# Swapping side chains on a minibinder for a CdiA toxin

The target is a bacterial CdiA toxin EC869-like domain-containing protein.

Target sequence: MIDRFENGLATSIKSIDLDAATYQSGSTLTRTLNGYVDKVAGFQGRTWAGVRIRGQDITGRALDLAIPHSGSAAQQAIISQTVKYGASRGVTVNVIPFP

Starting binder: SGSREIERFLRGLRKRIREIKGMDDLDKAMDKFFEFADEHMDEEVVVENHELVAREIERLLKKYKDNEVVRAVLKFFRHELKNLVGDYLN

Predicted complex (target, then binder):
């Protein structure tokens, strides 16, 4: 669920292969990315590697999306919509180029 | 919980992949897969048994090596399984 917890910021890191056939059309990319946002938005803590993270300890939420390239215009629009959706759920979505 | 739950999931997965086999529209095939996942995938059970799930995905990829739609769905699930396991283990 959460890959990093620093100074109250809970961060999830996901890689997305924008060249995969499933992401070229339809609803799969949107559904996948919004699902990642929902999981981060709903994270309320857990014991993780012997460290207890409690919901009240969380002061910020982030999703780091690693993408190999910018993607098609349609994919860029979907990613922009995910950023907006994230903000509406209290999740900062960071898009990180990772070729 | 346990082996009965994962066995039921894997039987369901095989059945849904057989239903997708006859489809030529990847977007509709993915919708069918999501319907299965929404109804039948317990993430904790899948993570607890992730090596078994990964082996089944590879078996199905070999079985359906000539079906591009099925393979695309399975490659998606393989990638998402890695993400899901990463969420619970780190």
């Amino acid at each position: 669920m959460i890959d990093r917890f620093e100074n109250g910021l809970a961060t999830s890191i996901k890689s997305i292969d924008l060249d995969a056939a499933t992401y070229q059309s339809g609803s799969t990319l949107t559904r996948t990315l919004n699902g990642y946002v929902d999981k981060v938005a709903g994270f309320q803590g857990r014991t993780w590697a012997g460290v207890r993270i409690r919901g009240q300890d969380i002061t910020g939420r982030a999703l780091d999306l690693a993408i190999p390239h910018s993607g098609s215009a349609a994919q860029q629009a979907i990613i922009s919509q995910t950023v907006k959706y994230g903000a509406s759920r209290g999740v900062t979505v960071n898009v990180i180029p990772f070729p | 919980s346990g082996s009965r739950e994962i066995e039921r999931f894997l039987r369901g997965l095989r059945k849904r992949i057989r239903e997708i086999k006859g489809m030529d529209d990847l977007d509709k095939a993915m919708d069918k897969f999501f319907e299965f996942a929404d109804e039948h995938m317990d993430e904790e059970v899948v993570v607890e048994n992730h090596e078994l799930v990964a082996r089944e995905i590879e078996r199905l990829l070999k079985k359906y090596k000539d079906n591009e739609v099925v393979r695309a769905v399975l490659k998606f699930f393989r990638h998402e399984l890695k993400n899901l396991v990463g969420d619970y283990l780190n």

Every structure here is modeled, so each effect on binding is a prediction, not a measurement.

## Trial 1: E43D+H79Q

The binder's E43, on helix 3, forms a salt bridge with target K39, while H79, on helix 4, hydrogen-bonds to the backbone of target S15. With both swaps, binding is predicted to improve, and this variant becomes the current lead.

D43 keeps the bridge with a shorter side chain. Q79 only grazes S15, but binder N83 takes up a bond to that backbone, and binder Y88 and N90 settle against target M1 and D3. These additions may explain the gain, though neither swap can be credited alone.

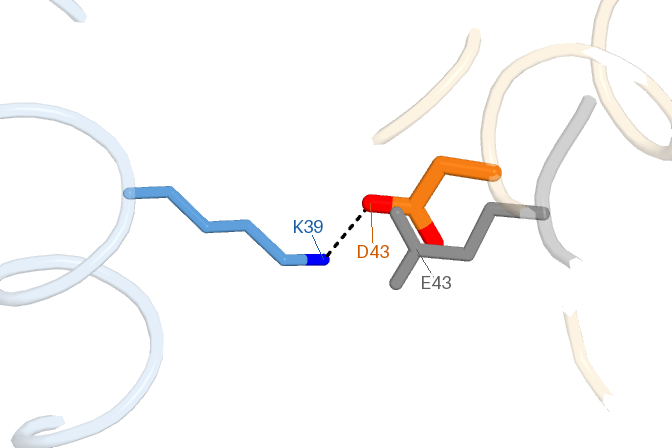
E43D beside target K39, with the old side chain gray, the new one orange and target residues blue. Throughout, dashed lines are the polar contacts of just the one model drawn; the text goes by what most predictions agree on, which may be fewer bonds.

## Trial 2: D43L+L89I

Binder D43 pairs with target K39, and L89, on helix 4, brushes target W48. The variant is predicted to bind far less strongly than the current lead.

I89 still brushes W48, but leucine has no charge to offer K39. The binder's helix 2 also loses contacts with target S25, G26 and S27. The missing salt bridge is the likeliest cause.

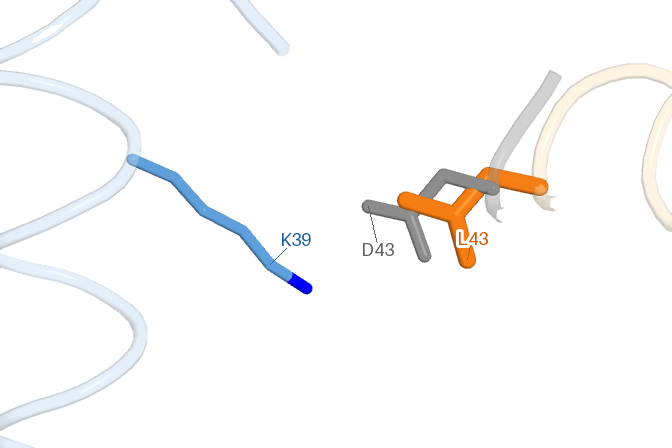
D43L beside target K39.

## Trial 3: L26R+L84M

On the binder's helix 2, L26 rests against target loop residues A21 and T22; on helix 4, L84 skims target K14. Predicted binding strength is lower than for the current lead.

R26 keeps both contacts and adds a hydrogen bond to the A21 backbone. M84 has no lasting partner, and binder Y88 slips off target M1. Perhaps the new bond cannot repay those losses.

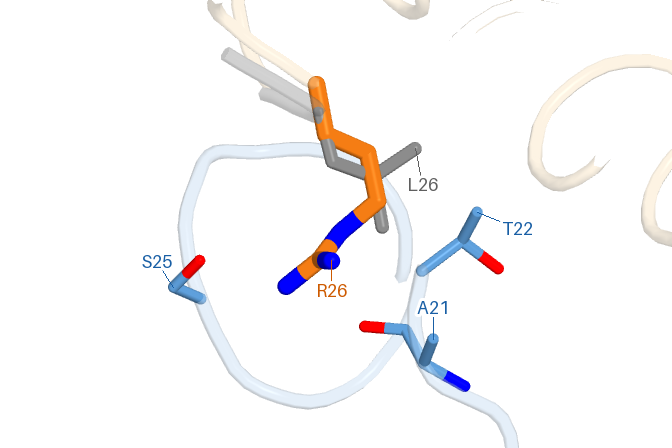
L26R with target A21, T22 and S25.

## Trial 4: L26N+D27T

These helix 2 neighbors hold one target loop: L26 lies against target A21 and T22, while D27 hydrogen-bonds to target S25 and the G26 backbone. Swapping both is expected to compromise binding badly.

Both new residues make only glancing contact. Binder D31 also loses its bond to target S27, and binder Y88 leaves target M1. The loop probably needs leucine's nonpolar surface, aspartate's hydrogen-bond acceptors, or both.

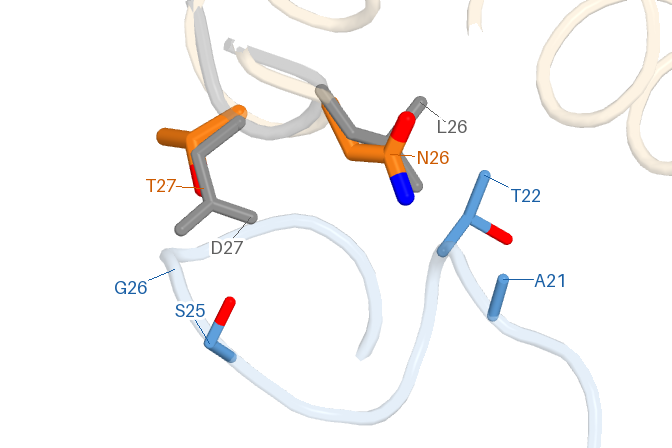
L26N+D27T with target A21, T22, S25 and G26.

## Trial 5: E80Y+Y88Q

On helix 4, binder E80 leans on target Y36 and hydrogen-bonds to it, while Y88 lies against target M1 and R46. In the model, the variant seems to bind far less strongly than the current lead.

It cannot be placed reliably on the target, so its contacts are unknown. A bulky ring at position 80 may crowd Y36, though losing the ring at 88 could also matter.

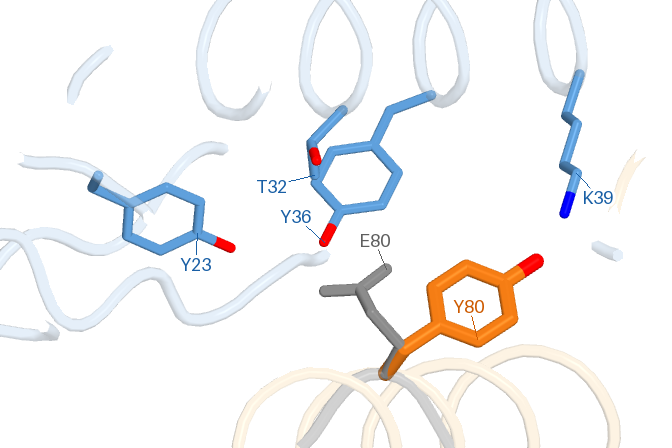
E80Y overlaid on the earlier design's pose, with target Y23, T32, Y36 and K39.

## Trial 6: D43T+E80F

Binder D43 and E80 engage the same target helix, at K39 and Y36 respectively. Computed binding strength is far lower than for the current lead.

Again, no trustworthy bound arrangement emerges. Threonine cannot form a salt bridge and phenylalanine cannot replace glutamate's hydrogen bond, so the binder plausibly loses both holds on this helix.

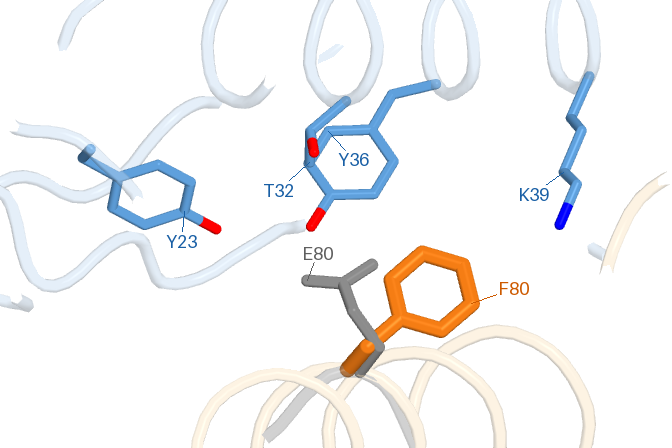
E80F overlaid on the earlier design's pose, with target Y23, T32, Y36 and K39.

## Trial 7: A37M+F77L

Neither binder A37, on helix 2, nor F77, on helix 4, consistently touches the target. With these swaps, binding is predicted to improve, and the variant becomes the current lead.

The new residues also stay off the target, but binder D31 gains a salt bridge with target R31. One side chain grows as the other shrinks, which may adjust how the helices sit together and present helix 2 more favorably. Their separate contributions are unknown.

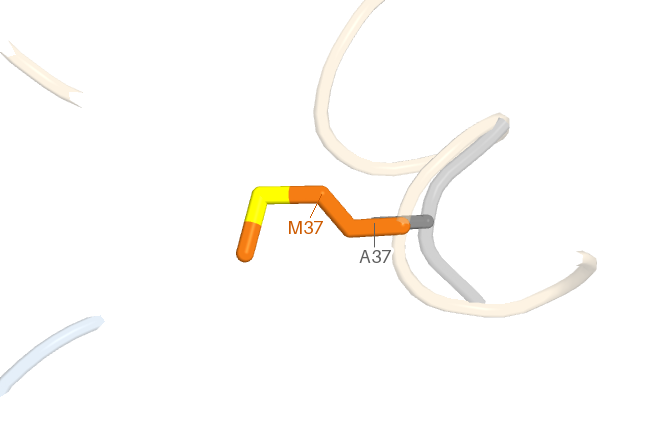
A37M, with no target residue near enough to draw.

## Trial 8: G2M+E48A

Binder G2, in the opening loop, and E48, on helix 3, have no regular target partner. The variant is predicted to bind about as strongly as the current lead, and is not kept.

Neither replacement engages the target. A backbone hydrogen bond appears between binder N83 and target K14, apparently to little effect.

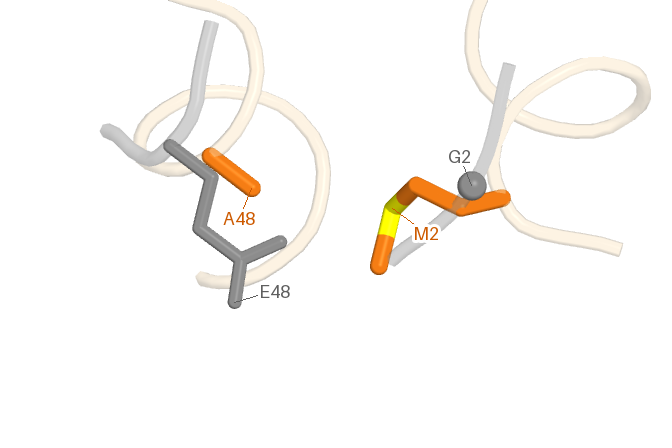
G2M+E48A, with no target residue near enough to draw.

## Trial 9: D24K+K62E

These swaps reverse the charges of binder D24, in a loop, and K62, on helix 3, both off the interface. Predicted binding strength is level with the current lead, which stays.

Neither new residue finds a target partner, and the binder's net charge is unchanged, which probably explains the tolerance.

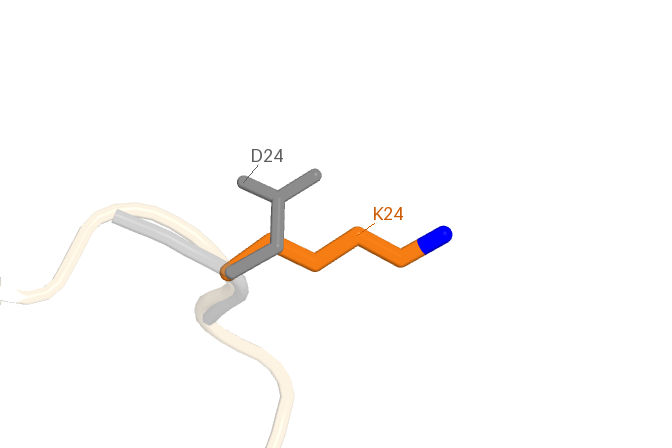
D24K, with no target residue close enough to show.

## Trial 10: F76W+D87H

On helix 4, binder F76 nestles among target T22, Y23 and T28. Binder D87 touches target M1, forms a salt bridge with target K14 and makes a backbone hydrogen bond with target D3, whose like charge sits close by. The swaps are expected to leave binding about the same, and are not kept.

W76 gives up T28 but hydrogen-bonds to target Y23 and T32. H87 simply rests against D3, shedding the repulsion along with the bridge and backbone bond. Gains and losses may cancel.

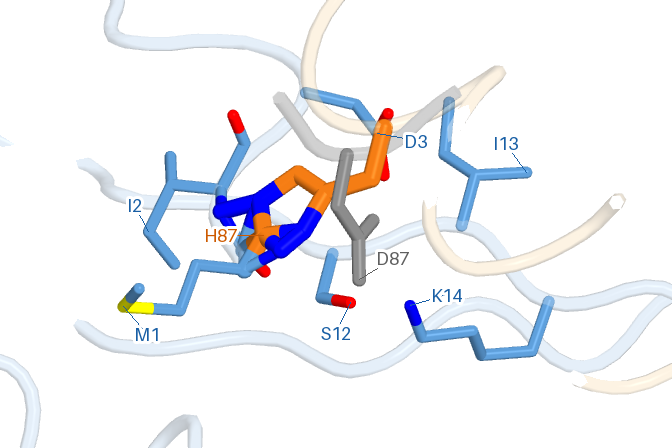
D87H with target M1, I2, D3, S12, I13 and K14.

## Trial 11: E80D+Y88E

Binder E80 both bonds to and lies against target Y36, while binder Y88 now only skims target M1 and R46. The variant is predicted to bind far less strongly than the current lead.

D80 keeps the hydrogen bond but loses the snug fit, and E88 brings a negative charge near target D3. Binder F76 and N83 gain contacts with target T32 and K14, but helix 2 loses polar links to target G26, S27 and R31. Glutamate's length may matter at position 80, although repulsion at 88 could contribute.

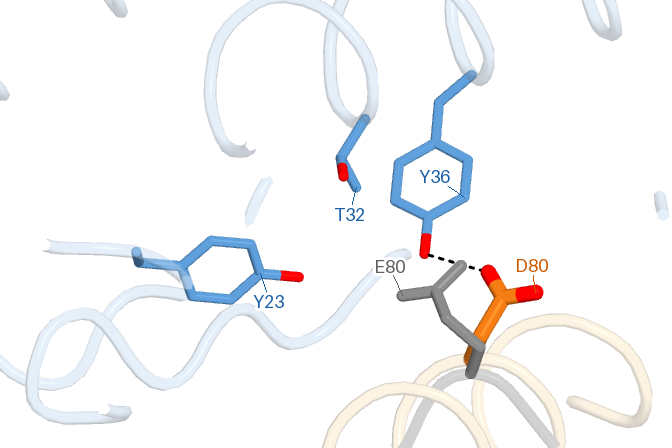
E80D with target Y23, T32 and Y36.

## Trial 12: D43E+E44P

On the binder's helix 3, D43 pairs with target K39 and E44 grazes target R46. Modeled binding strength is lower than for the current lead.

E43 retains the salt bridge, while P44 loses touch with the target. Proline may strain the helix, or the shorter acid may fit position 43 better, as would also be consistent with trial 1.

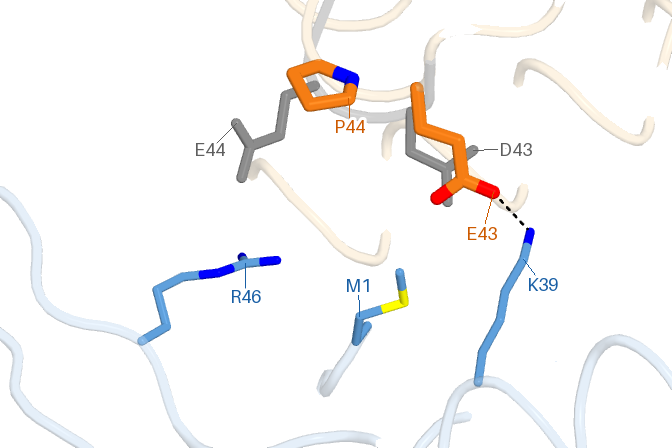
D43E+E44P with target M1, K39 and R46.

## Trial 13: F34I+N90D

Binder F34, on helix 2, presses against target T28 and R31, and the binder's terminal N90 lightly contacts target D3 and W48. With these swaps, predicted binding is essentially untouched, so the current lead stands.

I34 covers the same residues, suggesting that nonpolar bulk suffices here without a ring. D90 only grazes D3.

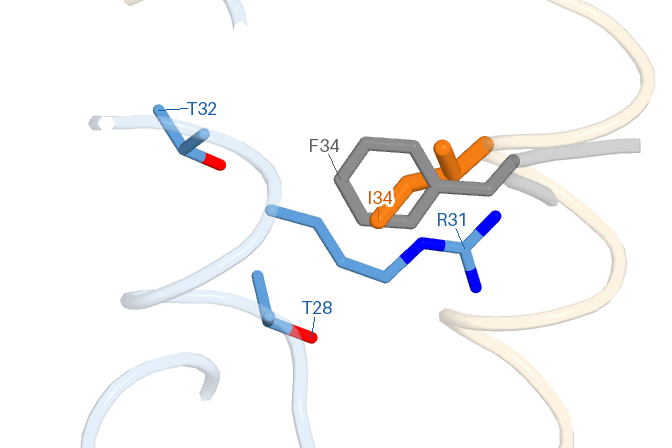
F34I with target T28, R31 and T32.

## Trial 14: Q79T+N90R

Binder Q79 makes faint contact with target S15, as binder N90 does with target D3 and W48. In the model, this variant seems to bind less strongly than the current lead.

T79 remains marginal, while R90 settles against D3 and makes a backbone hydrogen bond with W48. These contacts do not explain the decline.

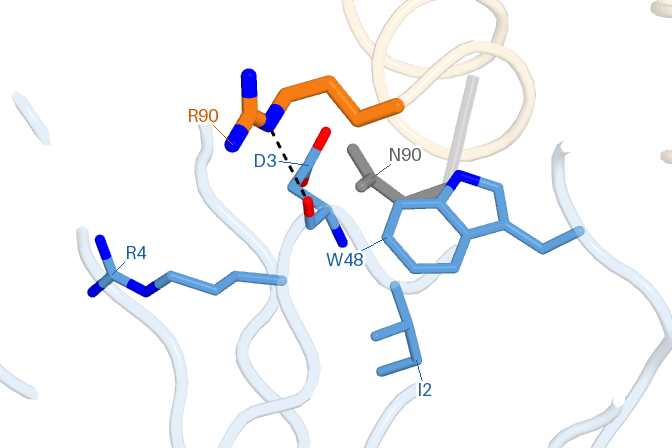
N90R with target I2, D3, R4 and W48.

## Trial 15: D27N+F76D

Binder D27 hydrogen-bonds to target S25 and G26, and binder F76 covers target T22, Y23 and T28. Predicted binding strength is far lower than for the current lead.

The variant's position on the target is too uncertain to read contacts from. Putting a charge where a ring was sheltered is probably costly, and neutralizing position 27 may add to the damage.

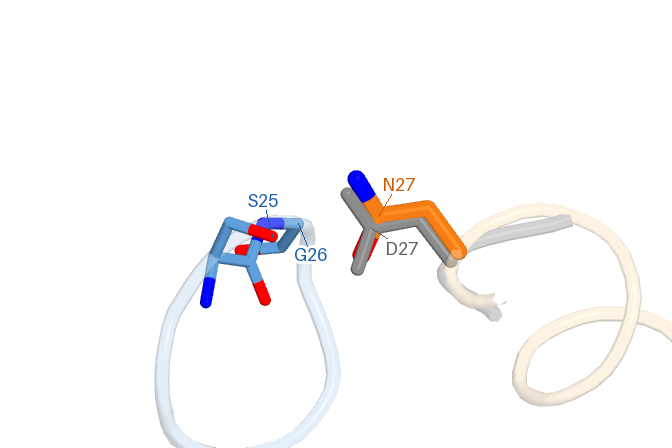
D27N overlaid on the earlier design's pose, with target S25 and G26.

## Trial 16: A72D+R78Q

On the binder's helix 4, A72 just reaches target A21 and T22, and R78 has no lasting target contact. The swaps are expected to leave binding much as it is, and are not kept.

D72 sits more firmly against A21, while Q78 stays off the target. Both positions seem peripheral.

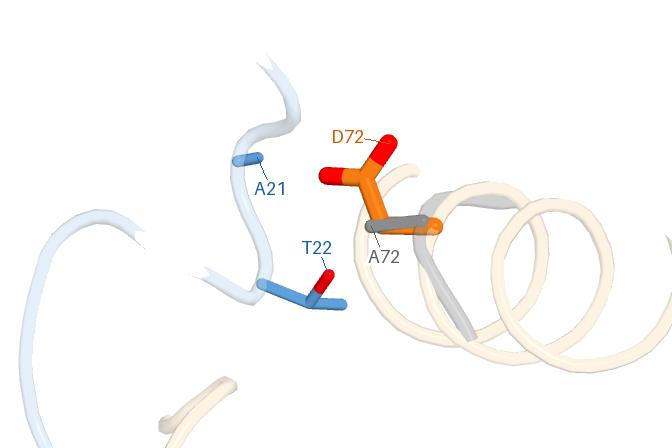
A72D with target A21 and T22.

## The resulting design

The best design overall carries A37M+E43D+H79Q+F77L, from trials 1 and 7. It is predicted to bind more strongly than the start, with a confidently modeled interface.

Final binder: SGSREIERFLRGLRKRIREIKGMDDLDKAMDKFFEFMDEHMDDEVVVENHELVAREIERLLKKYKDNEVVRAVLKFLRQELKNLVGDYLN

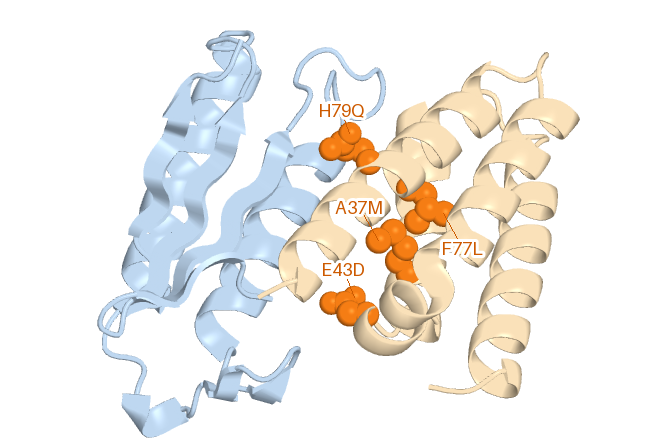
The final complex, with the target pale blue, the binder pale orange and side chains that differ from the start as orange spheres.

## What this target wants

On the binder's helix 2, the predictions favor nonpolar side chains at 26, 30 and 34, against target A21, T22, T28 and R31. They also favor acids alongside: binder D27 for the target's S25–G26 loop, and binder D31 and D38 for target R31. On helix 3, they favor an acid at 43, possibly best as aspartate, facing target K39.

On helix 4, the favored pattern is an aromatic residue at 76 beside target Y23 and glutamate at 80 against target Y36. Binder N83 adds hydrogen bonds to target S15 and Y36, and binder D87 pairs with target K14, though that bridge appears replaceable. Positions off the interface, such as 37 and 77 together, can also help.

Because the swaps come in pairs, individual blame remains an inference. Still, the predictions argue against removing the acids at binder positions 27 and 43, putting polar residues at 26, charging 76, or making 80 shorter or aromatic.